# Side-chain changes in a minibinder for a BppU N-terminal domain-containing protein

The target was a BppU N-terminal domain-containing protein from the Terrabacteria group.

Target sequence: MKKVMFDSEQYPDFTYENNGVGTVKVQVSAANQAFPLEGIEIEISKEINGDEVVFFTGKTNSSGIIDDIYLPAKKGKKDIESASDIIYTTYIITATNPKTNAIKKYDIAVFDGMKIIQPITFSTIS

Starting binder sequence: SPKIEKLEREDPLLKKIMTKVIKEAKGNKEKWERLAHLEAAKYGKLSDPEFMKKVKMVHLLLFN

Structure prediction before any mutation:
């Protein structure tokens, strides 16, 4: 297993199957008073063919936010009749507080054409 | 919407969440998205893909 940055040419089957786009926003705060946490490291990844493939890395801003993260997603049908017709692509969000080394991991479902907002709460303000 | 009412009849928690979110978002798509995810997280449903499919279906019916 290797850890690599995503490159559509190295993962052609995934790229073909995930030709839609979902959007992710991350909001990180402390539990005690819901204070935003700046500088929290966010990584979004997926296991593809036994590799850990990284799609995004970044740090939260002064409001505890990273916004407008675009991820490949399976494209939805135009004539969707029920929720059972809805499809999605899963990713893992890993949040690391570099001051405490605390780590939180979240499985998320990303849908073509919808924004996902993932709140993350750490137990310490620092 | 009859399709939203059917989904809500089949899932009372979805009804509870969507009633609040639709009222508070007042037709604003970005506010709806934010509030829907915050409410789902409050009830531990944000990590439940089958629940989030229903949220996506309501999103389609309201904004598409």
């Amino acid at each position: 297993m290797k850890k690599v940055m995503f490159d559509s040419e190295q993962y052609p089957d995934f790229t073909y199957e995930n030709n839609g786009v979902g959007t992710v926003k991350v909001q990180v705060s402390a539990a005690n008073q819901a204070f935003p946490l700046e500088g929290i490291e966010i990584e979004i990844s997926k296991e593809i063919n036994g590799d850990e493939v990284v799609f995004f890395t970044g740090k939260t801003n002064s409001s505890g936010i990273i916004d407008d993260i675009y991820l490949p997603a399976k494209k939805g049908k135009k004539d969707i009749e029920s929720a059972s017709d809805i499809i999605y692509t899963t990713y893992i969000i890993t949040a690391t507080n570099p001051k405490t080394n605390a780590i939180k991991k979240y499985d998320i479902a990303v849908f073509d054409g919808m924004k996902i907002i993932q709140p993350i709460t750490f137990s310490t303000i620092s | 919407s009859p399709k939203i009412e059917k989904l809500e009849r089949e899932d009372p928690l979805l009804k509870k969440i969507m009633t609040k979110v639709i009222k508070e978002a007042k037709g604003n798509k970005e506010k709806w998205e934010r509030l829907a995810h915050l409410e789902a997280a409050k009830y531990g449903k944000l990590s439940d893909p089958e629940f989030m499919k229903k949220v996506k279906m309501v999103h389609l019916l309201l904004f598409n």

All structures and outcomes below are predictions from a structural model and have not been verified by measurement.

## Helices 3 and 4 against the target's loops and strand

The first variant carried M57->F, in binder helix 4, where the methionine lay against target I80, S82, A83 and I86. The result was a large gain in predicted affinity. F57 kept those contacts and reached target E81 too. Binder L7, L46 and K53 picked up target A83, P119 and S84, respectively, while binder H37 lost its hydrogen bond to the target K115 backbone and binder L38 left target P119. A broad, rigid ring probably covered this largely nonpolar patch better than a flexible methionine. This variant became the template.

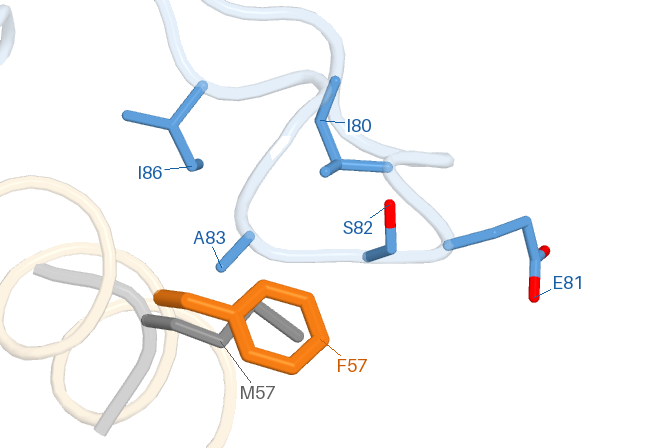
M57->F beside target I80, E81, S82, A83 and I86, with the old side chain in gray, the new one in orange and target residues in blue. Dashes in these pictures mark polar contacts in a single prediction; a bond that most other predictions lack is treated as absent in the text.

H37->I replaced a histidine in binder helix 3 that rested on target strand residues I116 and I117. The predicted consequence was greatly weakened binding. The model could not place this binder reliably, leaving no new contacts to interpret. Isoleucine branches at its beta carbon, next to the backbone, and may have fitted poorly against the strand despite its hydrophobic neighbours.

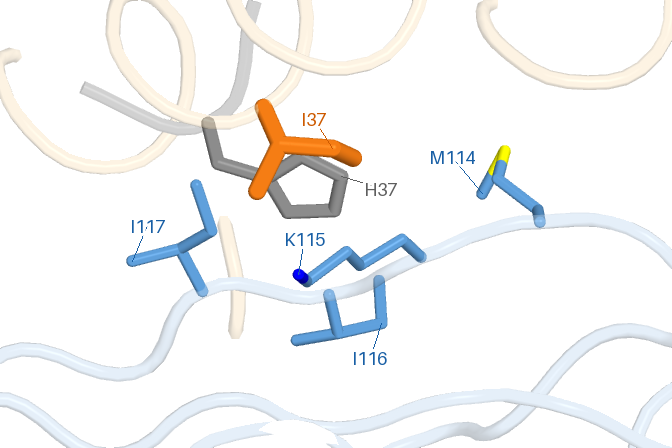
H37->I with target M114, K115, I116 and I117.

L60->S changed a leucine near the end of helix 4 that touched target I80. Relative to the template, it made the modelled interaction much weaker. Again, no dependable binding arrangement emerged. Serine was probably too short to cover I80.

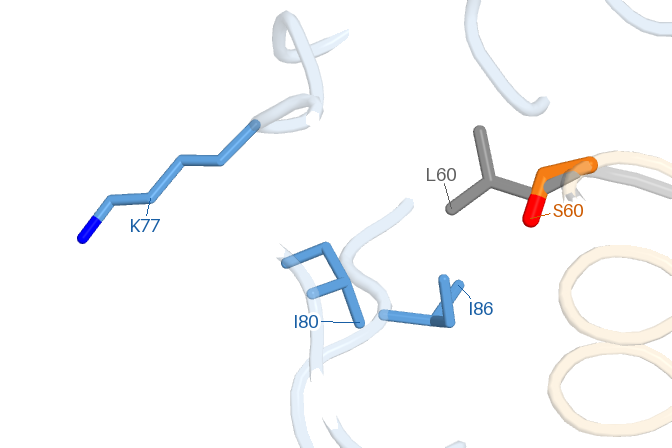
L60->S, laid onto the template's pose, with target K77, I80 and I86.

F57->V replaced the ring that spanned target I80 through A83 and I86. The variant was predicted to be a far weaker binder than the template. Valine reached only A83 and I86, while binder L7 lost target A83 and binder K53 lost target S84 and F111. A short, branched side chain apparently left much of the patch uncovered.

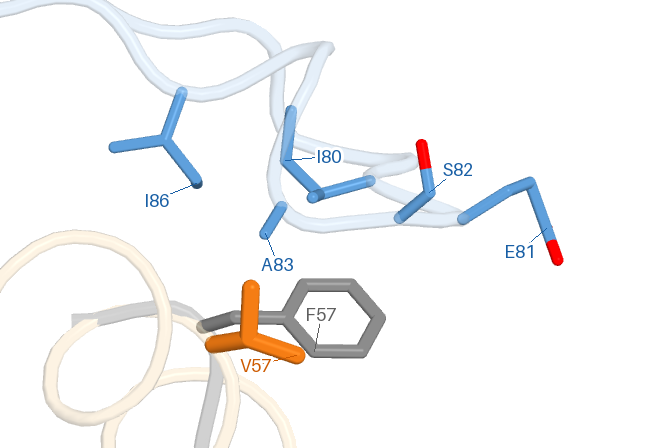
F57->V with target I80, E81, S82, A83 and I86.

K56->R and F57->M came together. Binder K56 lay along target I86, F111 and M114 and hydrogen-bonded to the target D112 backbone, while F57 covered the I80 patch. Computed binding came out weaker than for the template. Arginine reproduced the lysine's contacts, but methionine missed target E81 and I86, and binder L7 and L46 lost target A83 and P119. Given the first variant, removing the ring was the likelier cause, though arginine was not tested alone.

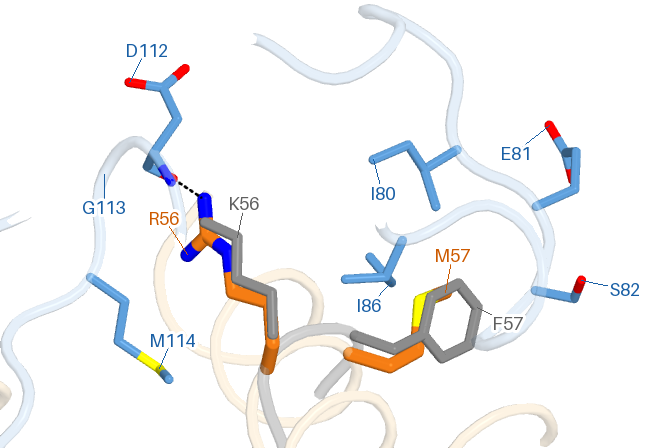
K56->R and F57->M with target I80, E81, S82, I86, D112, G113 and M114.

M52->R altered a helix 4 methionine that leaned on target F111. Predicted binding went down sharply. Arginine still touched F111 and added target I116, and binder H37 regained its bond to the target K115 backbone, although binder K53 lost target S84. These contacts did not explain so large a drop. A bulky charged group may have been costly to bury between hydrophobic residues.

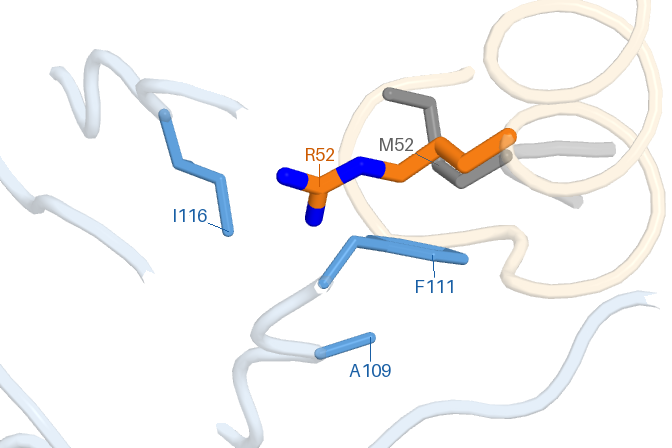
M52->R with target A109, F111 and I116.

K56->E reversed the charge of the lysine that touched target I86, F111 and M114 and bonded to the D112 backbone. This gave a loss in predicted affinity. Glutamate kept F111 and M114 but lost I86 and the hydrogen bond, and binder H59 left target M114. Binder L38 and S47 gained target P119 and D107, and binder K53 bonded to the target I86 backbone, without making up the difference. A carboxylate cannot donate a hydrogen bond to a backbone carbonyl, and nearby target D112 may have repelled it.

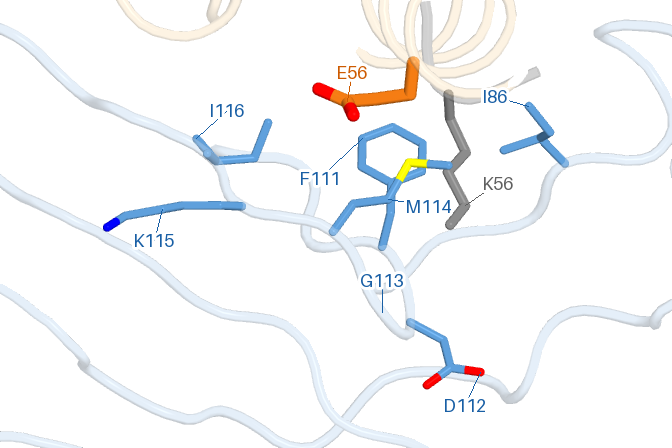
K56->E with target I86, F111, D112, G113, M114, K115 and I116.

E33->F and F57->L were paired. Binder E33, in helix 3, touched target K115, and F57 spanned target I80 through A83 and I86. The expected consequence was severely weakened binding. The model found no trustworthy placement for the binder. The pair removed both an acid beside a target lysine and the ring at 57, so neither change could be blamed individually.

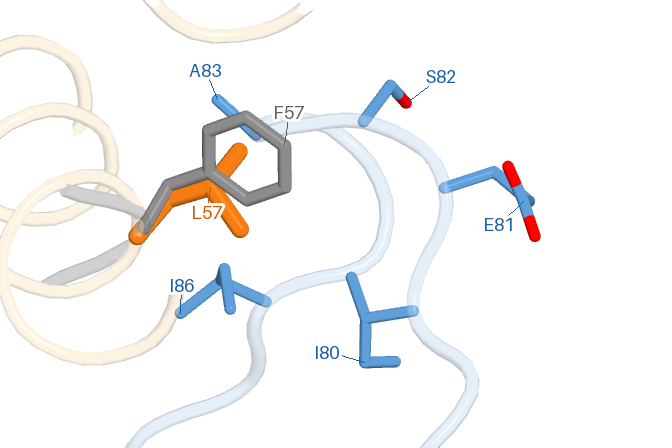
F57->L from the paired variant, laid onto the template's pose, with target I80, E81, S82, A83 and I86.

F57->I put an isoleucine in place of the ring covering target I80 through A83 and I86. It made the predicted interaction far weaker than the template's. The complex was too uncertain for contacts to be read. As with valine, a beta-branched shape probably suited this patch poorly, so hydrophobicity alone seemed insufficient.

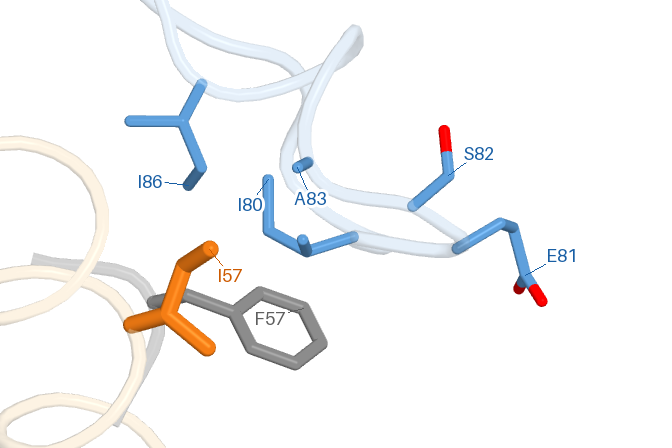
F57->I with target I80, E81, S82, A83 and I86.

## The target's F111 to M114 loop

K56->G removed the side chain that ran along target I86, F111 and M114 and bonded to the D112 backbone. By prediction, this variant was a much weaker binder than the template. Glycine only grazed M114 and may also have loosened helix 4. The drop exceeded that with glutamate, suggesting that the lysine's hydrocarbon stem mattered as well as its charged tip.

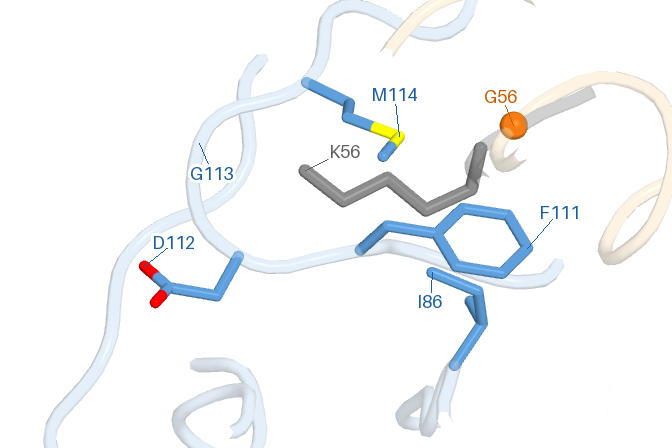
K56->G with target I86, F111, D112, G113 and M114.

H59->F changed a helix 4 histidine that rested on target M114. Modelled binding came out weaker than for the template. Phenylalanine made no lasting contact with the target. Binder H37 recovered its bond to the target K115 backbone, but binder L7 lost target A83 and binder K53 lost target S84 and F111. The larger, nonpolar ring may have shifted how the helix sat.

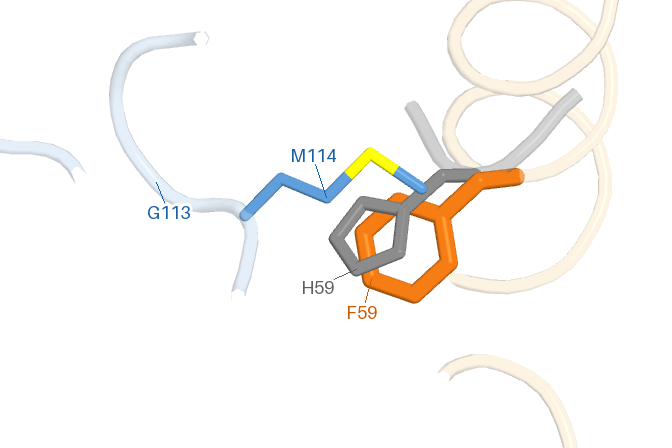
H59->F with target G113 and M114.

## The target's Q27 and I117, and the I80 patch

R34->E and E50->A were made together. Binder R34, in helix 3, only brushed target I117, and binder E50, in helix 4, was similarly marginal at target Y88. Predicted binding went up greatly. E34 hydrogen-bonded to target Q27 and settled against I117, while A50 had no persistent target contact. Binder L38 returned to target P119, and binder K53 bonded to the target S84 backbone. An acid at 34 may have suited the vicinity of target K25, and alanine may have steadied helix 4, but their contributions could not be separated. Both changes entered the template.

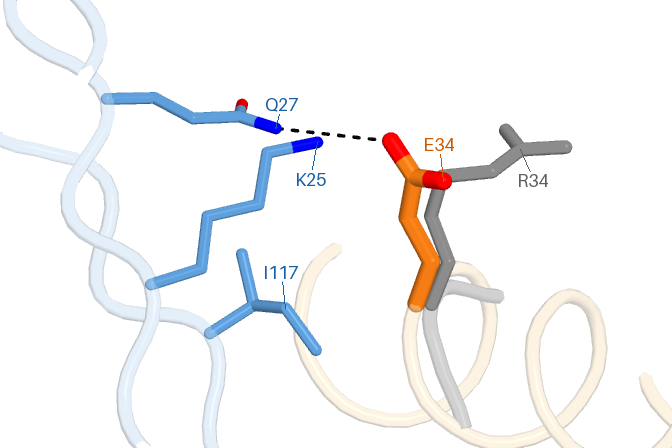
R34->E from the paired variant, with target K25, Q27 and I117.

F57->I was tried on this new template, where the ring still spanned target I80 through A83 and I86. The result was a loss in predicted affinity. Isoleucine touched only A83 and I86. Binder K3 lost a salt bridge to target E81, binder L7 left target A83, and binder K53 lost its bond to the target S84 backbone. The penalty was milder than before, perhaps because the rest of the interface now held the binder in place better.

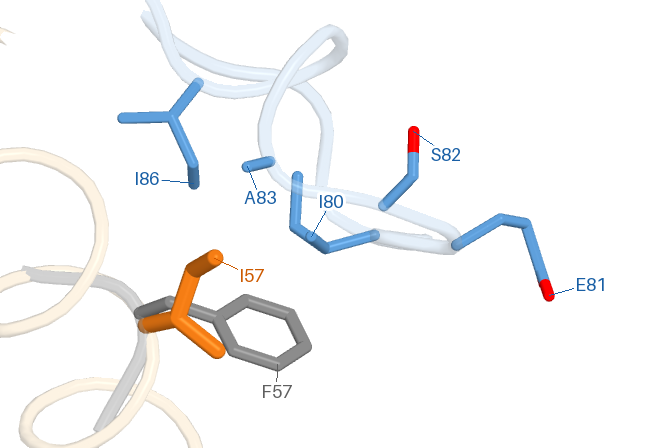
F57->I with target I80, E81, S82, A83 and I86.

H37->S shortened a helix 3 residue that by then touched target M114, I116 and I117. The computed consequence was strengthened binding. Serine stayed against I117 and hydrogen-bonded to its backbone, although binder E34 lost its bond to target Q27. Taken with the isoleucine result, this suggested that the exposed edge of the strand favored a small polar partner over hydrophobic bulk. S37 was carried into the template.

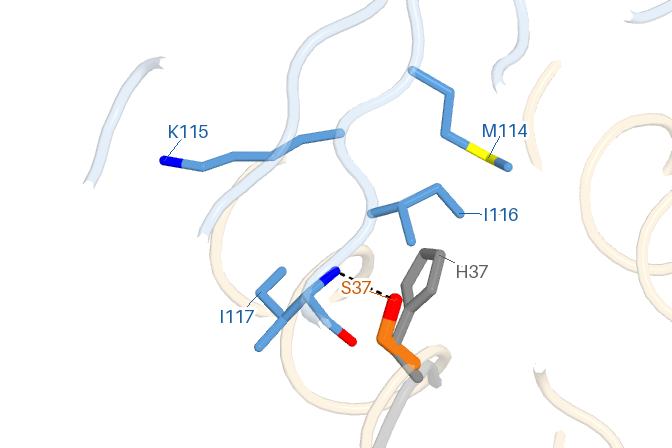
H37->S with target M114, K115, I116 and I117.

## The binder loop and the flanking helices

S47->N and M52->S were combined. Binder S47, in the loop before helix 4, scarcely reached target D107, and M52 leaned on target F111. The pair left the predicted interaction about as strong as the template's. N47 hydrogen-bonded to the target D107 backbone and to target Q118, S52 still touched F111, and binder L38 lost target P119. The new bonds may have offset reduced packing, or both changes may have been neutral. The template stayed as it was.

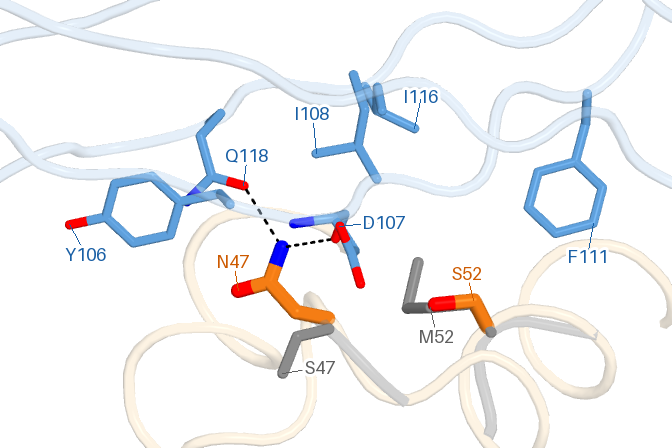
S47->N and M52->S with target Y106, D107, I108, F111, I116 and Q118.

E5->D accompanied F57->L. Binder E5, in helix 1, had no regular target contact, while F57 covered target I80 through A83 and I86. The variant was predicted to bind about as well as the template. D5 also stayed clear of the target. Leucine retained S82, A83 and I86 but missed I80 and E81, and binder L7 lost target A83. Leucine branches farther from the backbone than isoleucine, which may have made it adequate on this template. Neither change was kept.

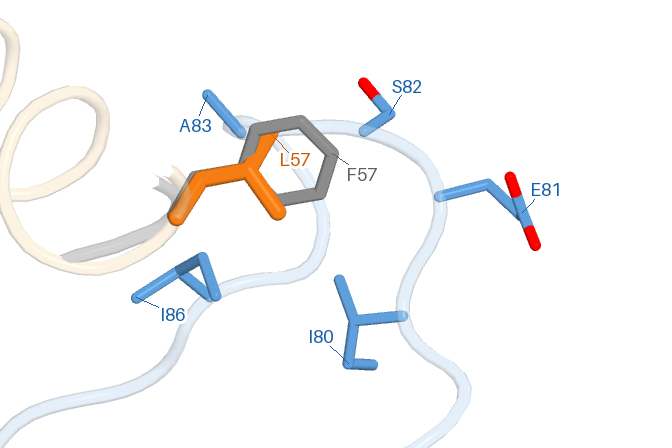
F57->L from the paired variant, with target I80, E81, S82, A83 and I86.

L13->K and L38->K replaced a helix 2 leucine away from the interface and a helix 3 leucine that touched target P119. Modelled binding came out about equal to the template's. Neither lysine engaged the target consistently. The P119 contact had come and gone in earlier variants and was probably peripheral. The template kept both leucines.

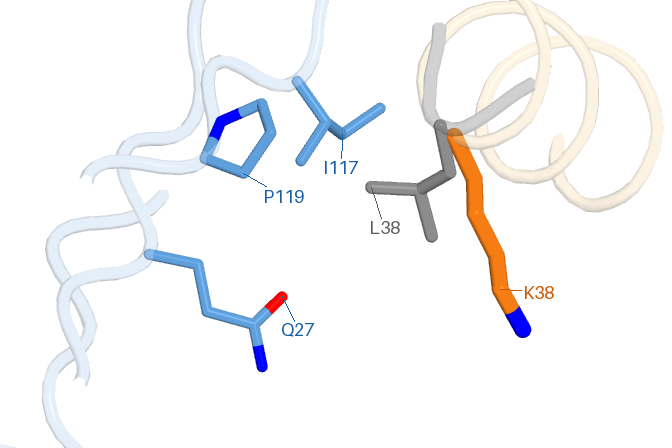
L38->K from the paired variant, with target Q27, I117 and P119.

F57->H exchanged the ring over target I80 through A83 and I86 for a smaller, polar one. Predicted binding stayed essentially put. Histidine kept I80, S82, A83 and I86 and hydrogen-bonded to the A83 backbone, while its contact with E81 and that of binder L7 with A83 disappeared. A flat shape and an added bond plausibly compensated for the smaller hydrophobic surface. The template retained F57.

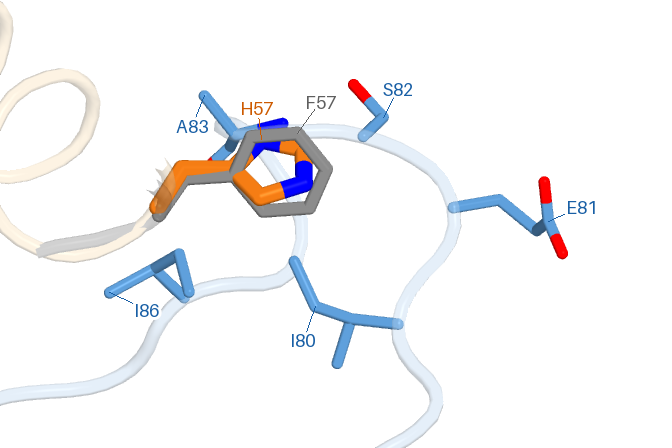
F57->H with target I80, E81, S82, A83 and I86.

L60->R replaced the helix 4 leucine that touched target I80. Predicted affinity was roughly at parity with the template. Arginine still lay against I80 and also hydrogen-bonded to the backbone of target K77 and K78. Its long stem probably supplied the cover that serine could not, though the added bonds brought no net benefit. The change was not adopted.

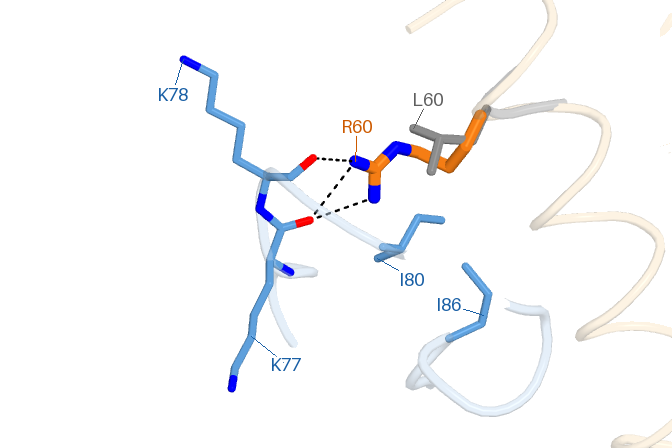
L60->R with target K77, K78, I80 and I86.

## The complex as a whole

The best design was the template carrying R34->E, H37->S, E50->A and M57->F. It was predicted to bind far more strongly than the starting design, with a confidently modelled interface.

Final binder sequence: SPKIEKLEREDPLLKKIMTKVIKEAKGNKEKWEELASLEAAKYGKLSDPAFMKKVKFVHLLLFN

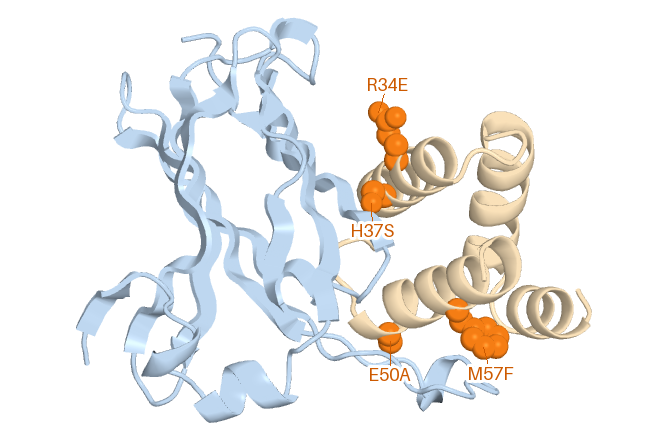
The final complex, with the target in pale blue, the binder in pale orange and the side chains that differ from the start as orange spheres.

The predictions favored an interface carried mainly by binder helix 4. Position 57 did best with a flat ring over target I80 through A83 and I86. Phenylalanine served well, and histidine matched it on the final template, as did leucine in a paired change. Position 56 favored a long, positive side chain that could lie along target I86, F111 and M114 and bond to the D112 backbone. Position 60 needed enough length to cover target I80, which leucine and arginine both supplied. Position 59 preferred histidine to phenylalanine beside target M114.

On binder helix 3, the predictions favored a small polar residue at 37 that could bond to the target I117 backbone, with binder E33 nearby against target M114 and K115. Glutamate at 34 and alanine at 50 helped as a pair, while binder positions 5, 13 and 38 appeared tolerant.

The changes to avoid, by these predictions, were valine or isoleucine at 57, isoleucine at 37, glutamate or glycine at 56, serine at 60 and arginine at 52. Extra hydrogen bonds did not guarantee a predicted gain, and a side chain's fit to the local surface seemed to matter more than hydrophobicity alone.